# Changing a nanobody against an RNA polymerase alpha domain

An aspartate stands out on a helical face otherwise rich in alanine and leucine. It belongs to our target, an RNA polymerase alpha subunit C-terminal domain-containing protein from Microvirga, and the binder is a nanobody of 118 residues. Every complex here is a predicted structure, and every effect on binding is computed rather than measured.

Target sequence: MHKGLFEDCEGPIRGLRLPLNAWNALDRENITTLAQLVAIADQVERLPGIGVKTALAIRTELDRIALLDARSA

Starting nanobody: QVKLEESGGGLVQAGGSLRLSCAASGRTSSVYLLGWFRQTPGKERELVAAIPGYQGTPHYADSVKGRFTISRDNAKSTVYLQMNSLKPEDTAVYYCAAFVLGLGLKYWGPGTQVTVSS

Folding the sequences together gives this model.
């Protein structure tokens, strides 16, 4: 069943909602903190299992939480 | 460390235009969001416009959509806010901000006053 791969869900990095395949790829690469993810976000598609669509989802979610943080500043 | 320096504020009549500039220096490679905030006396600081991420789409507050344009010149490490059709309610101190998302660090410029008279 593949419905969960397209549904955003919570994962090891608190506050982010990403497709399950994104969480699986990040876990395989031991990316478990927001700081680790942000450090490679502009090149995240270099990770195995992350293509253009998944990389866009990751960067879009990072943009969302950055804007939420900015609005509460 | 990231240092921000705003310029371009001043006094302008309603309907007029101003262009704000913010020069960023230091360790800018870790900055995730660059943006402009404003604060009026007695009110909370509000986000005006931002460019999140390296290739993120510009975002605007509803009150400035269609009138303000944010842009970035990566070669100069500078972000701009073009403010057109200014209204008295746009009067505020405008701050440039740089957010280092993963570390929770937020850097602010000293602010530039924009005053829009009737």
């Amino acid at each position: 069943m593949h419905k969960g791969l397209f549904e955003d869900c919570e994962g090891p990095i608190r506050g982010l909602r990403l497709p399950l395949n994104a969480w699986n790829a990040l876990d395989r690469e031991n990316i478990t903190t927001l700081a680790q993810l942000v450090a490679i976000a502009d090149q995240v598609e270099r990770l195995p299992g992350i293509g253009v669509k998944t990389a866009l989802a990751i960067r879009t979610e990072l943009d969302r939480i950055a804007l939420l943080d900015a609005r509460s500043a | 460390q990231v240092k921000l320096e705003e310029s371009g504020g001043g006094l302008v009549q309603a309907g007029g235009s101003l262009r704000l500039s913010c020069a960023a220096s230091g360790r800018t490679s870790s900055v995730y969001l660059l943006g402009w905030f404003r604060q009026t006396p007695g009110k909370e600081r509000e986000l005006v416009a931002a460019i999140p991420g390296y290739q993120g789409t510009p975002h605007y507050a509803d009150s400035v959509k269609g009138r303000f344009t944010i842009s970035r010149d990566n070669a100069k490490s500078t972000v701009y806010l073009q403010m057109n059709s200014l209204k008295p309610e746009d009067t505020a101190v405008y701050y440039c901000a740089a957010f280092v998302l993963g570390l929770g660090l937020k850097y602010w410029g000293p602010g530039t006053q924009v005053t829009v008279s009737s």

Residues are numbered sequentially along each chain, without an antibody numbering scheme. Changes are always in the binder, and each mutant is built on and compared with the working design, the best so far.

At the start, the binder's Y32 hydrogen-bonds to that aspartate, target D63. Binder L33 covers target A66, L67 and A70, with the framework residues F37 and L47 also meeting A70. From CDR3, F99 lies over target D69, A70 and A73, L101 reaches target V38, L62, I65 and A66, and K106 forms a salt bridge with target D69.

## Y32N

With Y32N in CDR1, the modelled interaction gets stronger. The tyrosine rests against target L62, D63 and A66 and hydrogen-bonds to D63, whereas asparagine only grazes V38 and A66. Binder L101 loses target V38, but the backbone of binder Y54 gains a hydrogen bond to D63. Removing the ring may let CDR2 settle against the aspartate. This mutant becomes the working design.

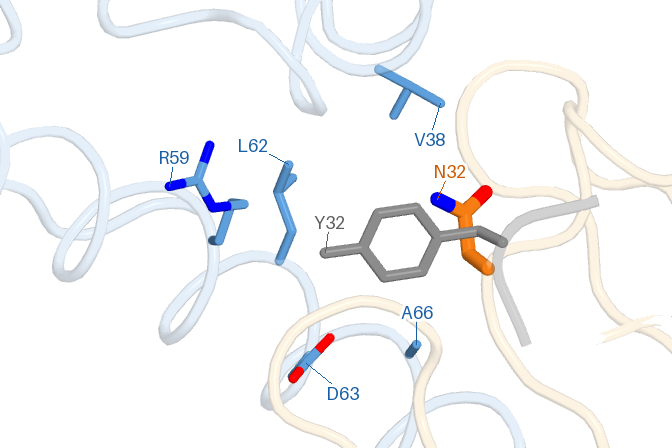
Y32N near target V38, R59, L62, D63 and A66, with the old side chain gray, the new one orange and target residues blue. The close-ups each come from a single predicted structure, whose polar contacts are dashed; a bond that most other predictions lack is treated as absent in the text.

## Q55V

Q55V, in CDR2, is predicted to be advantageous. Glutamine leans on target D63, while valine lies against R59 and T60 and keeps the backbone hydrogen bond to D63. The backbone of binder G56 now bonds to D63 too. A compact nonpolar side chain plausibly suits the hydrocarbon parts of arginine and threonine, leaving the backbone to satisfy the aspartate. The change is kept.

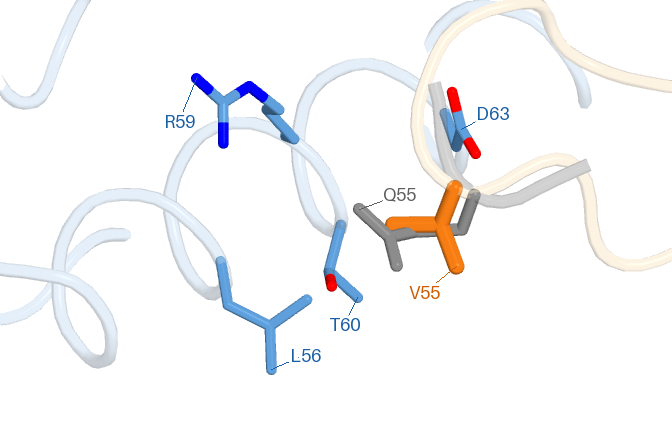
Q55V with target L56, R59, T60 and D63.

## G56N

Predicted affinity decreases with G56N. Glycine's backbone hydrogen bond to target D63 disappears, and asparagine makes only slight contact in its place. Next door, binder V55 trades target R59 for D63. Glycine can adopt backbone angles that other residues find costly, and this loop may depend on that freedom. G56 stays.

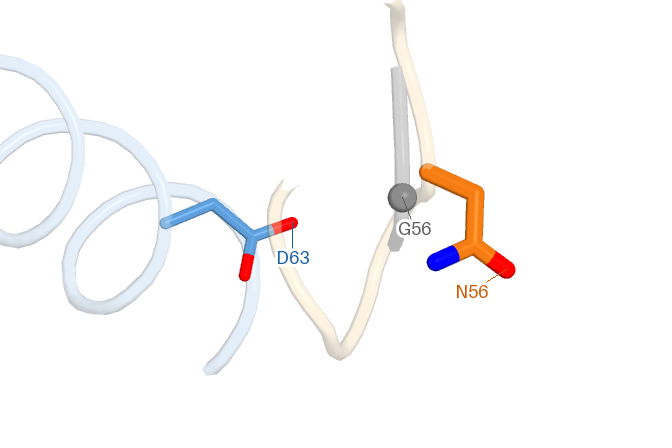
G56N beside target D63.

## V55W + L101W

The pair V55W + L101W is predicted to be severely damaging. In the working design, V55 meets target R59 and T60, and L101 in CDR3 meets I65 and A66. With tryptophan at both positions, the model cannot place the nanobody reliably. Crowding is a reasonable guess, though either ring could be responsible. Neither is kept.

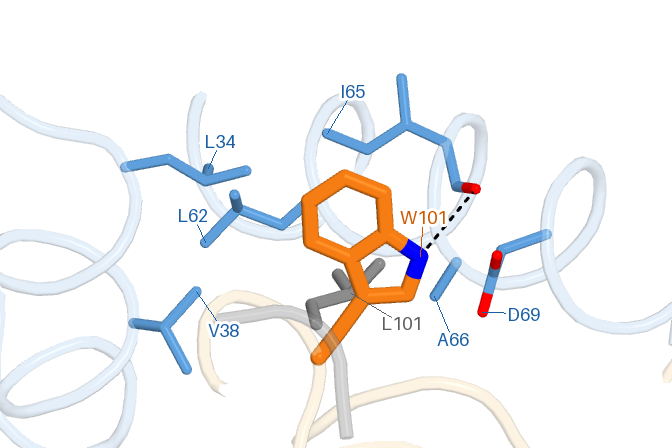
L101W among target L34, V38, L62, I65, A66 and D69.

## L103G + K106Q

Making L103G + K106Q in CDR3 strengthens the modelled interaction. Position 103 has no consistent target contact before or after. Glutamine at 106 gives up lysine's salt bridge with target D69 and merely brushes A73. Binder L101 regains target V38, while binder H59 loses its hydrogen bond to R71 and W108 leaves A73.

These contacts do not readily explain the gain, and neither change can be credited alone. The salt bridge is dispensable in this combination, perhaps because exposed charges are already well solvated by water. Both changes carry forward.

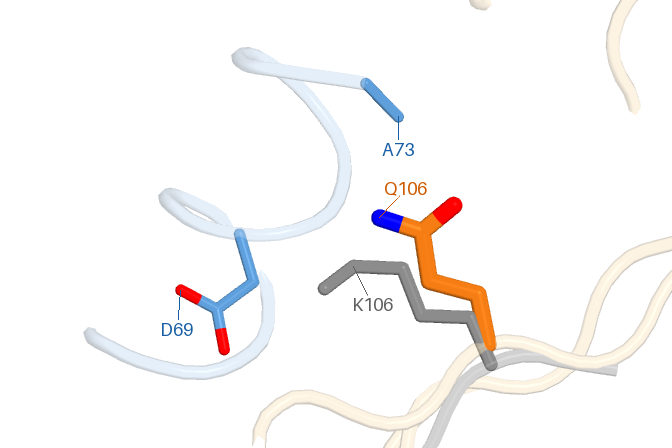
K106Q with target D69 and A73.

## Y54V

Y54V in CDR2 makes the modelled interaction much weaker. Tyrosine spans target A41, R59 and L62. Valine keeps A41, R59 and the backbone hydrogen bond to D63, but falls short of L62, and binder V55 loses target T60. The backbone bond alone seems insufficient: this spot probably needs a large side chain to cover it. Y54 remains.

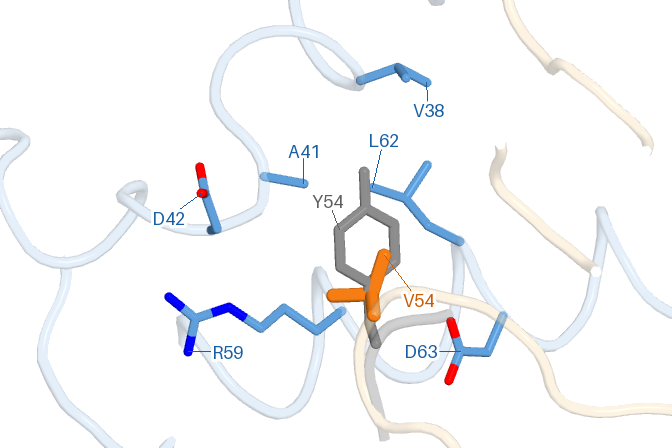
Y54V amid target V38, A41, D42, R59, L62 and D63.

## L105N

L105N is predicted to be tolerated, with essentially no change. Neither leucine nor asparagine at this CDR3 position holds a lasting contact with the target, which probably explains why polarity matters so little here. The working design keeps its leucine.

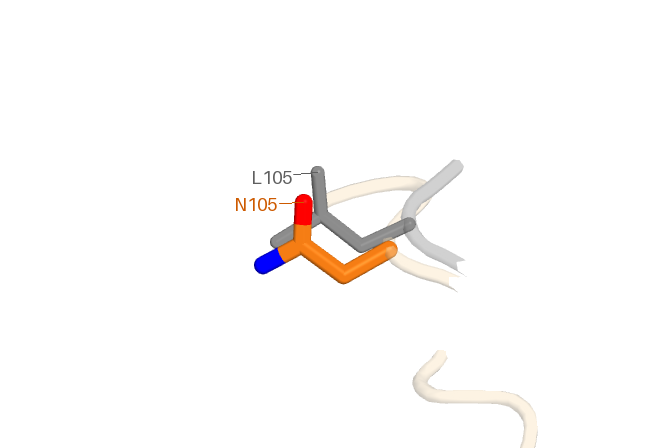
L105N, with no target residue close enough to be drawn.

## L33F

Predicted affinity decreases sharply with L33F in CDR1. Phenylalanine touches the same target residues as leucine, A66, L67 and A70, but the framework suffers: binder F37 loses target A73, and L47 loses A70 and R71. New contacts from binder P52 to target L67 and from H59 to R71 do not compensate. The larger ring may prop the framework away from the helix. The change is dropped.

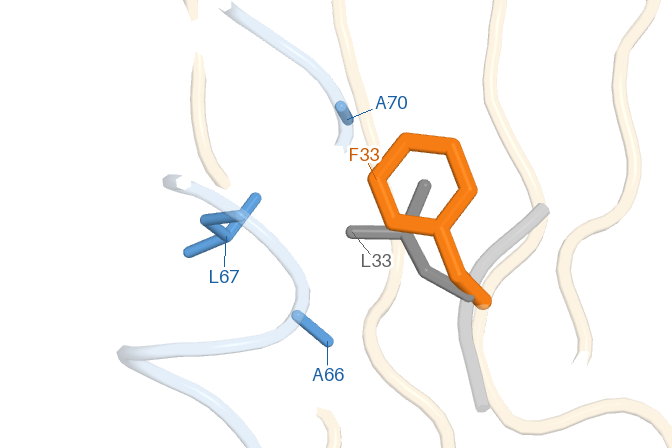
L33F against target A66, L67 and A70.

## L33V

The smaller substitution L33V weakens the modelled interaction, though less severely. Valine reaches only target A66, giving up L67 and A70. Binder L47 also loses target A70, and F99 loses D69. Valine is apparently too short for this patch and phenylalanine too bulky, so leucine is retained.

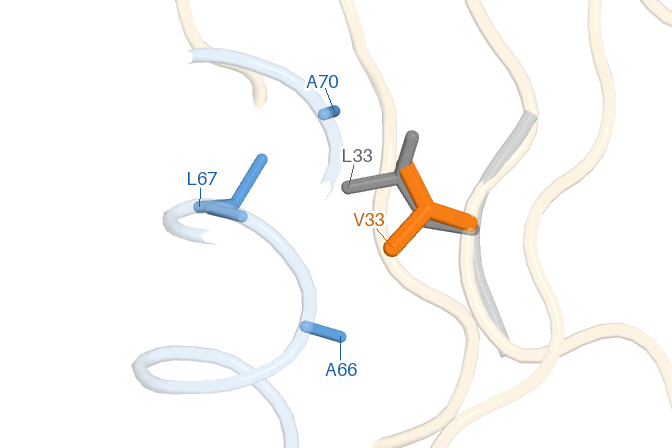
L33V facing target A66, L67 and A70.

## L33Y + F99Y

Together, L33Y + F99Y are predicted to be highly damaging. Tyrosine at 33 keeps target A66 and A70 but loses L67. At 99, in CDR3, tyrosine gains a hydrogen bond to target D69 while giving up phenylalanine's contacts with A70 and A73. Binder L47 again comes away from target A70 and R71. The new bond seems poor compensation for lost nonpolar contact, although this mutant cannot divide the blame. Both changes are discarded.

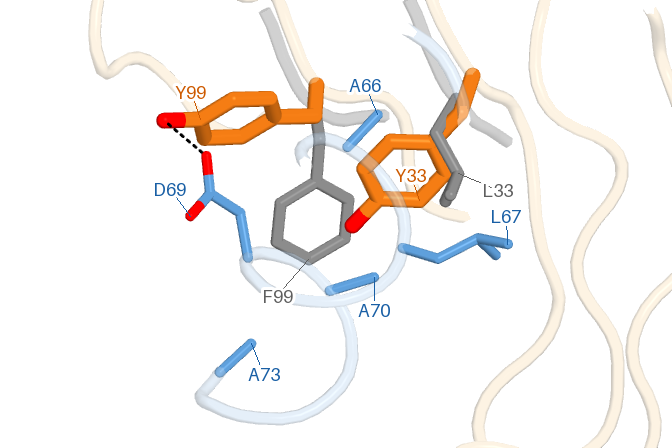
L33Y + F99Y with target A66, L67, D69, A70 and A73.

## Y54W + H59N

Y54W + H59N leaves predicted affinity about where it is. Tryptophan preserves tyrosine's contacts and adds target V38 and more contact with D63. At binder position 59, asparagine touches target L67 as histidine does and adds a hydrogen bond to R71. Meanwhile, binder L47 loses target A70 and L101 loses L62. Gains and losses may simply cancel, and the working design stands.

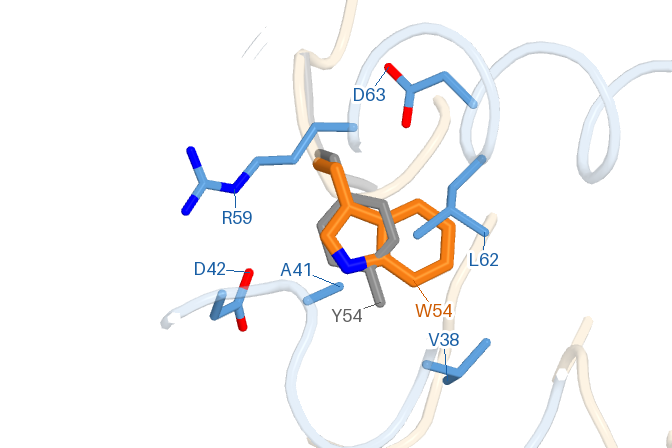
Y54W surrounded by target V38, A41, D42, R59, L62 and D63.

## N32G + Y54W

The modelled interaction holds roughly steady with N32G + Y54W. Asparagine at 32 lightly touches target V38 and A66, and glycine only A66. Tryptophan again extends to V38 and D63, while binder L47 loses target A70 and R71. Both pairings suggest that position 54 has room for a larger aromatic ring, without showing a benefit. Neither change is adopted.

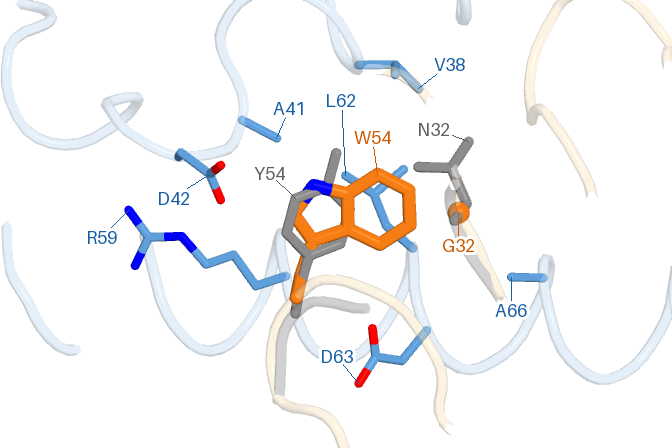
N32G + Y54W near target V38, A41, D42, R59, L62, D63 and A66.

## A50E + Y54R

With A50E + Y54R in CDR2, predicted affinity falls steeply. No dependable binding arrangement emerges, so there are no new contacts to read. Glutamate puts a charge where alanine skims the nonpolar target L67, and arginine replaces a ring lying against target L62 and the positively charged R59. Either could be unfavorable, and both are rejected.

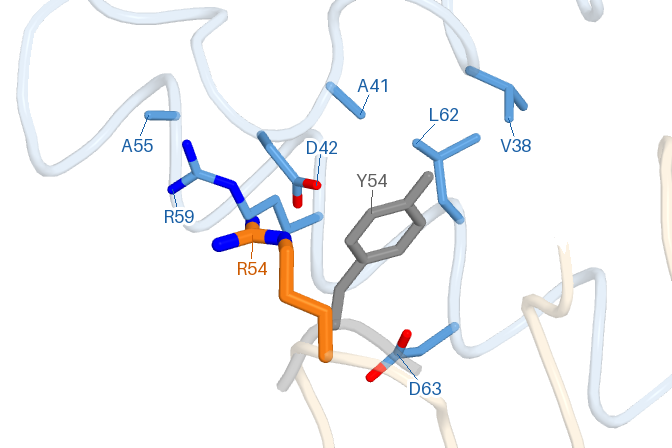
Y54R laid onto the earlier design's pose, with target V38, A41, D42, A55, R59, L62 and D63.

## L33Y

On its own, L33Y is predicted to be very damaging. Leucine's fit against target A66, L67 and A70 gives way to a complex that the model cannot settle with confidence. This change can therefore do great harm without F99Y, whose own effect remains unknown. As with phenylalanine, the ring is probably too large. L33 stays.

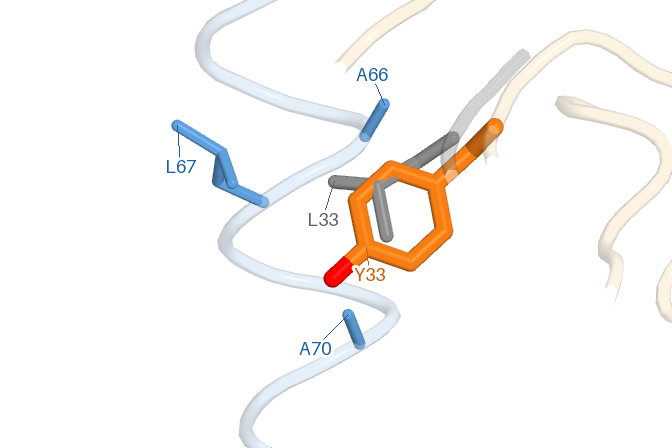
L33Y beside target A66, L67 and A70.

## L34I + G53K

Predicted affinity increases with L34I + G53K. Binder position 34, in CDR1, makes no regular target contact as either residue. In CDR2, glycine at 53 only skims target D63, whereas lysine forms a salt bridge with D42, in a target loop. Binder Y54 also gains a hydrogen bond to D42, although V55 loses target R59. Engaging this acidic residue is the likeliest explanation, but an indirect contribution from isoleucine cannot be excluded. Both changes join the working design.

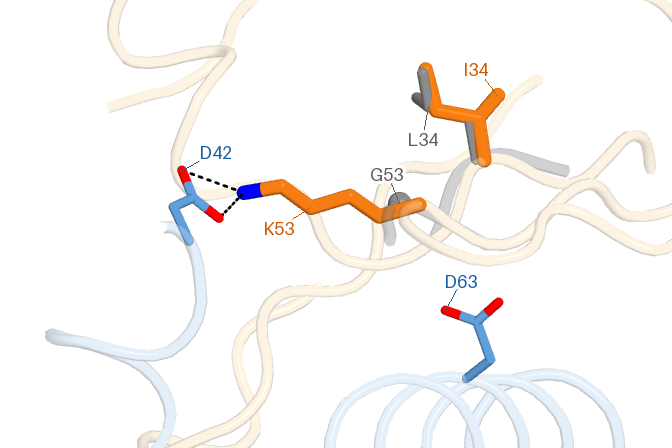
L34I + G53K with target D42 and D63.

## L33F + L101E

The modelled interaction gets far weaker with L33F + L101E, and no trustworthy pose is found. Besides replacing the leucine over target A66, L67 and A70, this mutant puts a charge where L101 nestles among target V38, L62, I65 and A66. Burying glutamate there should be costly, but L33F alone is already very harmful in the earlier prediction, so glutamate's share is uncertain. Neither change is kept.

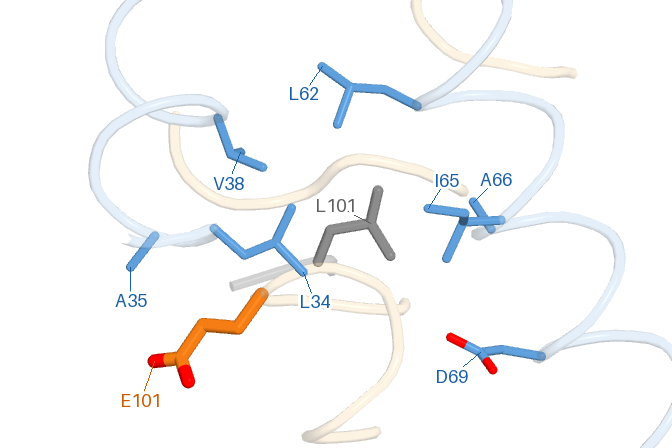
L101E among target L34, A35, V38, L62, I65, A66 and D69.

## The final design and what the target wants

The best design overall carries Y32N + L34I + G53K + Q55V + L103G + K106Q. Its predicted interaction is far stronger than that of the starting nanobody, and its interface is modelled with confidence.

Final nanobody: QVKLEESGGGLVQAGGSLRLSCAASGRTSSVNLIGWFRQTPGKERELVAAIPKYVGTPHYADSVKGRFTISRDNAKSTVYLQMNSLKPEDTAVYYCAAFVLGGGLQYWGPGTQVTVSS

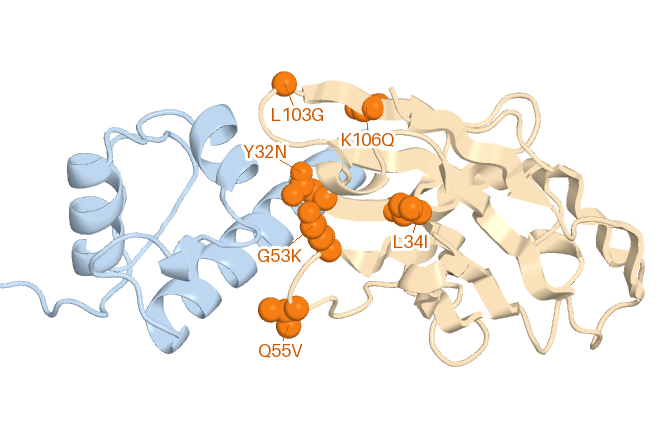
The whole final complex, with the target pale blue, the binder pale orange and side chains that differ from the start as orange spheres.

The predictions favor a binder that presents its CDR2 backbone to target D63, through positions 54, 55 and 56. That arrangement goes with a small residue at 32, a large aromatic at 54, a compact valine at 55 and glycine at 56. Lysine at 53 and tyrosine at 54 suit the nearby target D42, though the lysine is only tested alongside L34I.

Along the nonpolar face, the predictions favor leucine at binder position 33, over target A66, L67 and A70. Binder F37, L47 and F99 cover the region around target A70, and L101 fills the patch formed by target V38, L62, I65 and A66. Keeping these hydrophobic is the cautious choice, since none is varied alone. Binder position 105 can be polar, and a salt bridge to target D69 appears optional.

The models argue against aromatic rings or valine at 33, shrinking 54 to valine, and asparagine at 56. Paired changes also warn, less specifically, against tryptophans at 55 and 101 and against charges facing the nonpolar patches.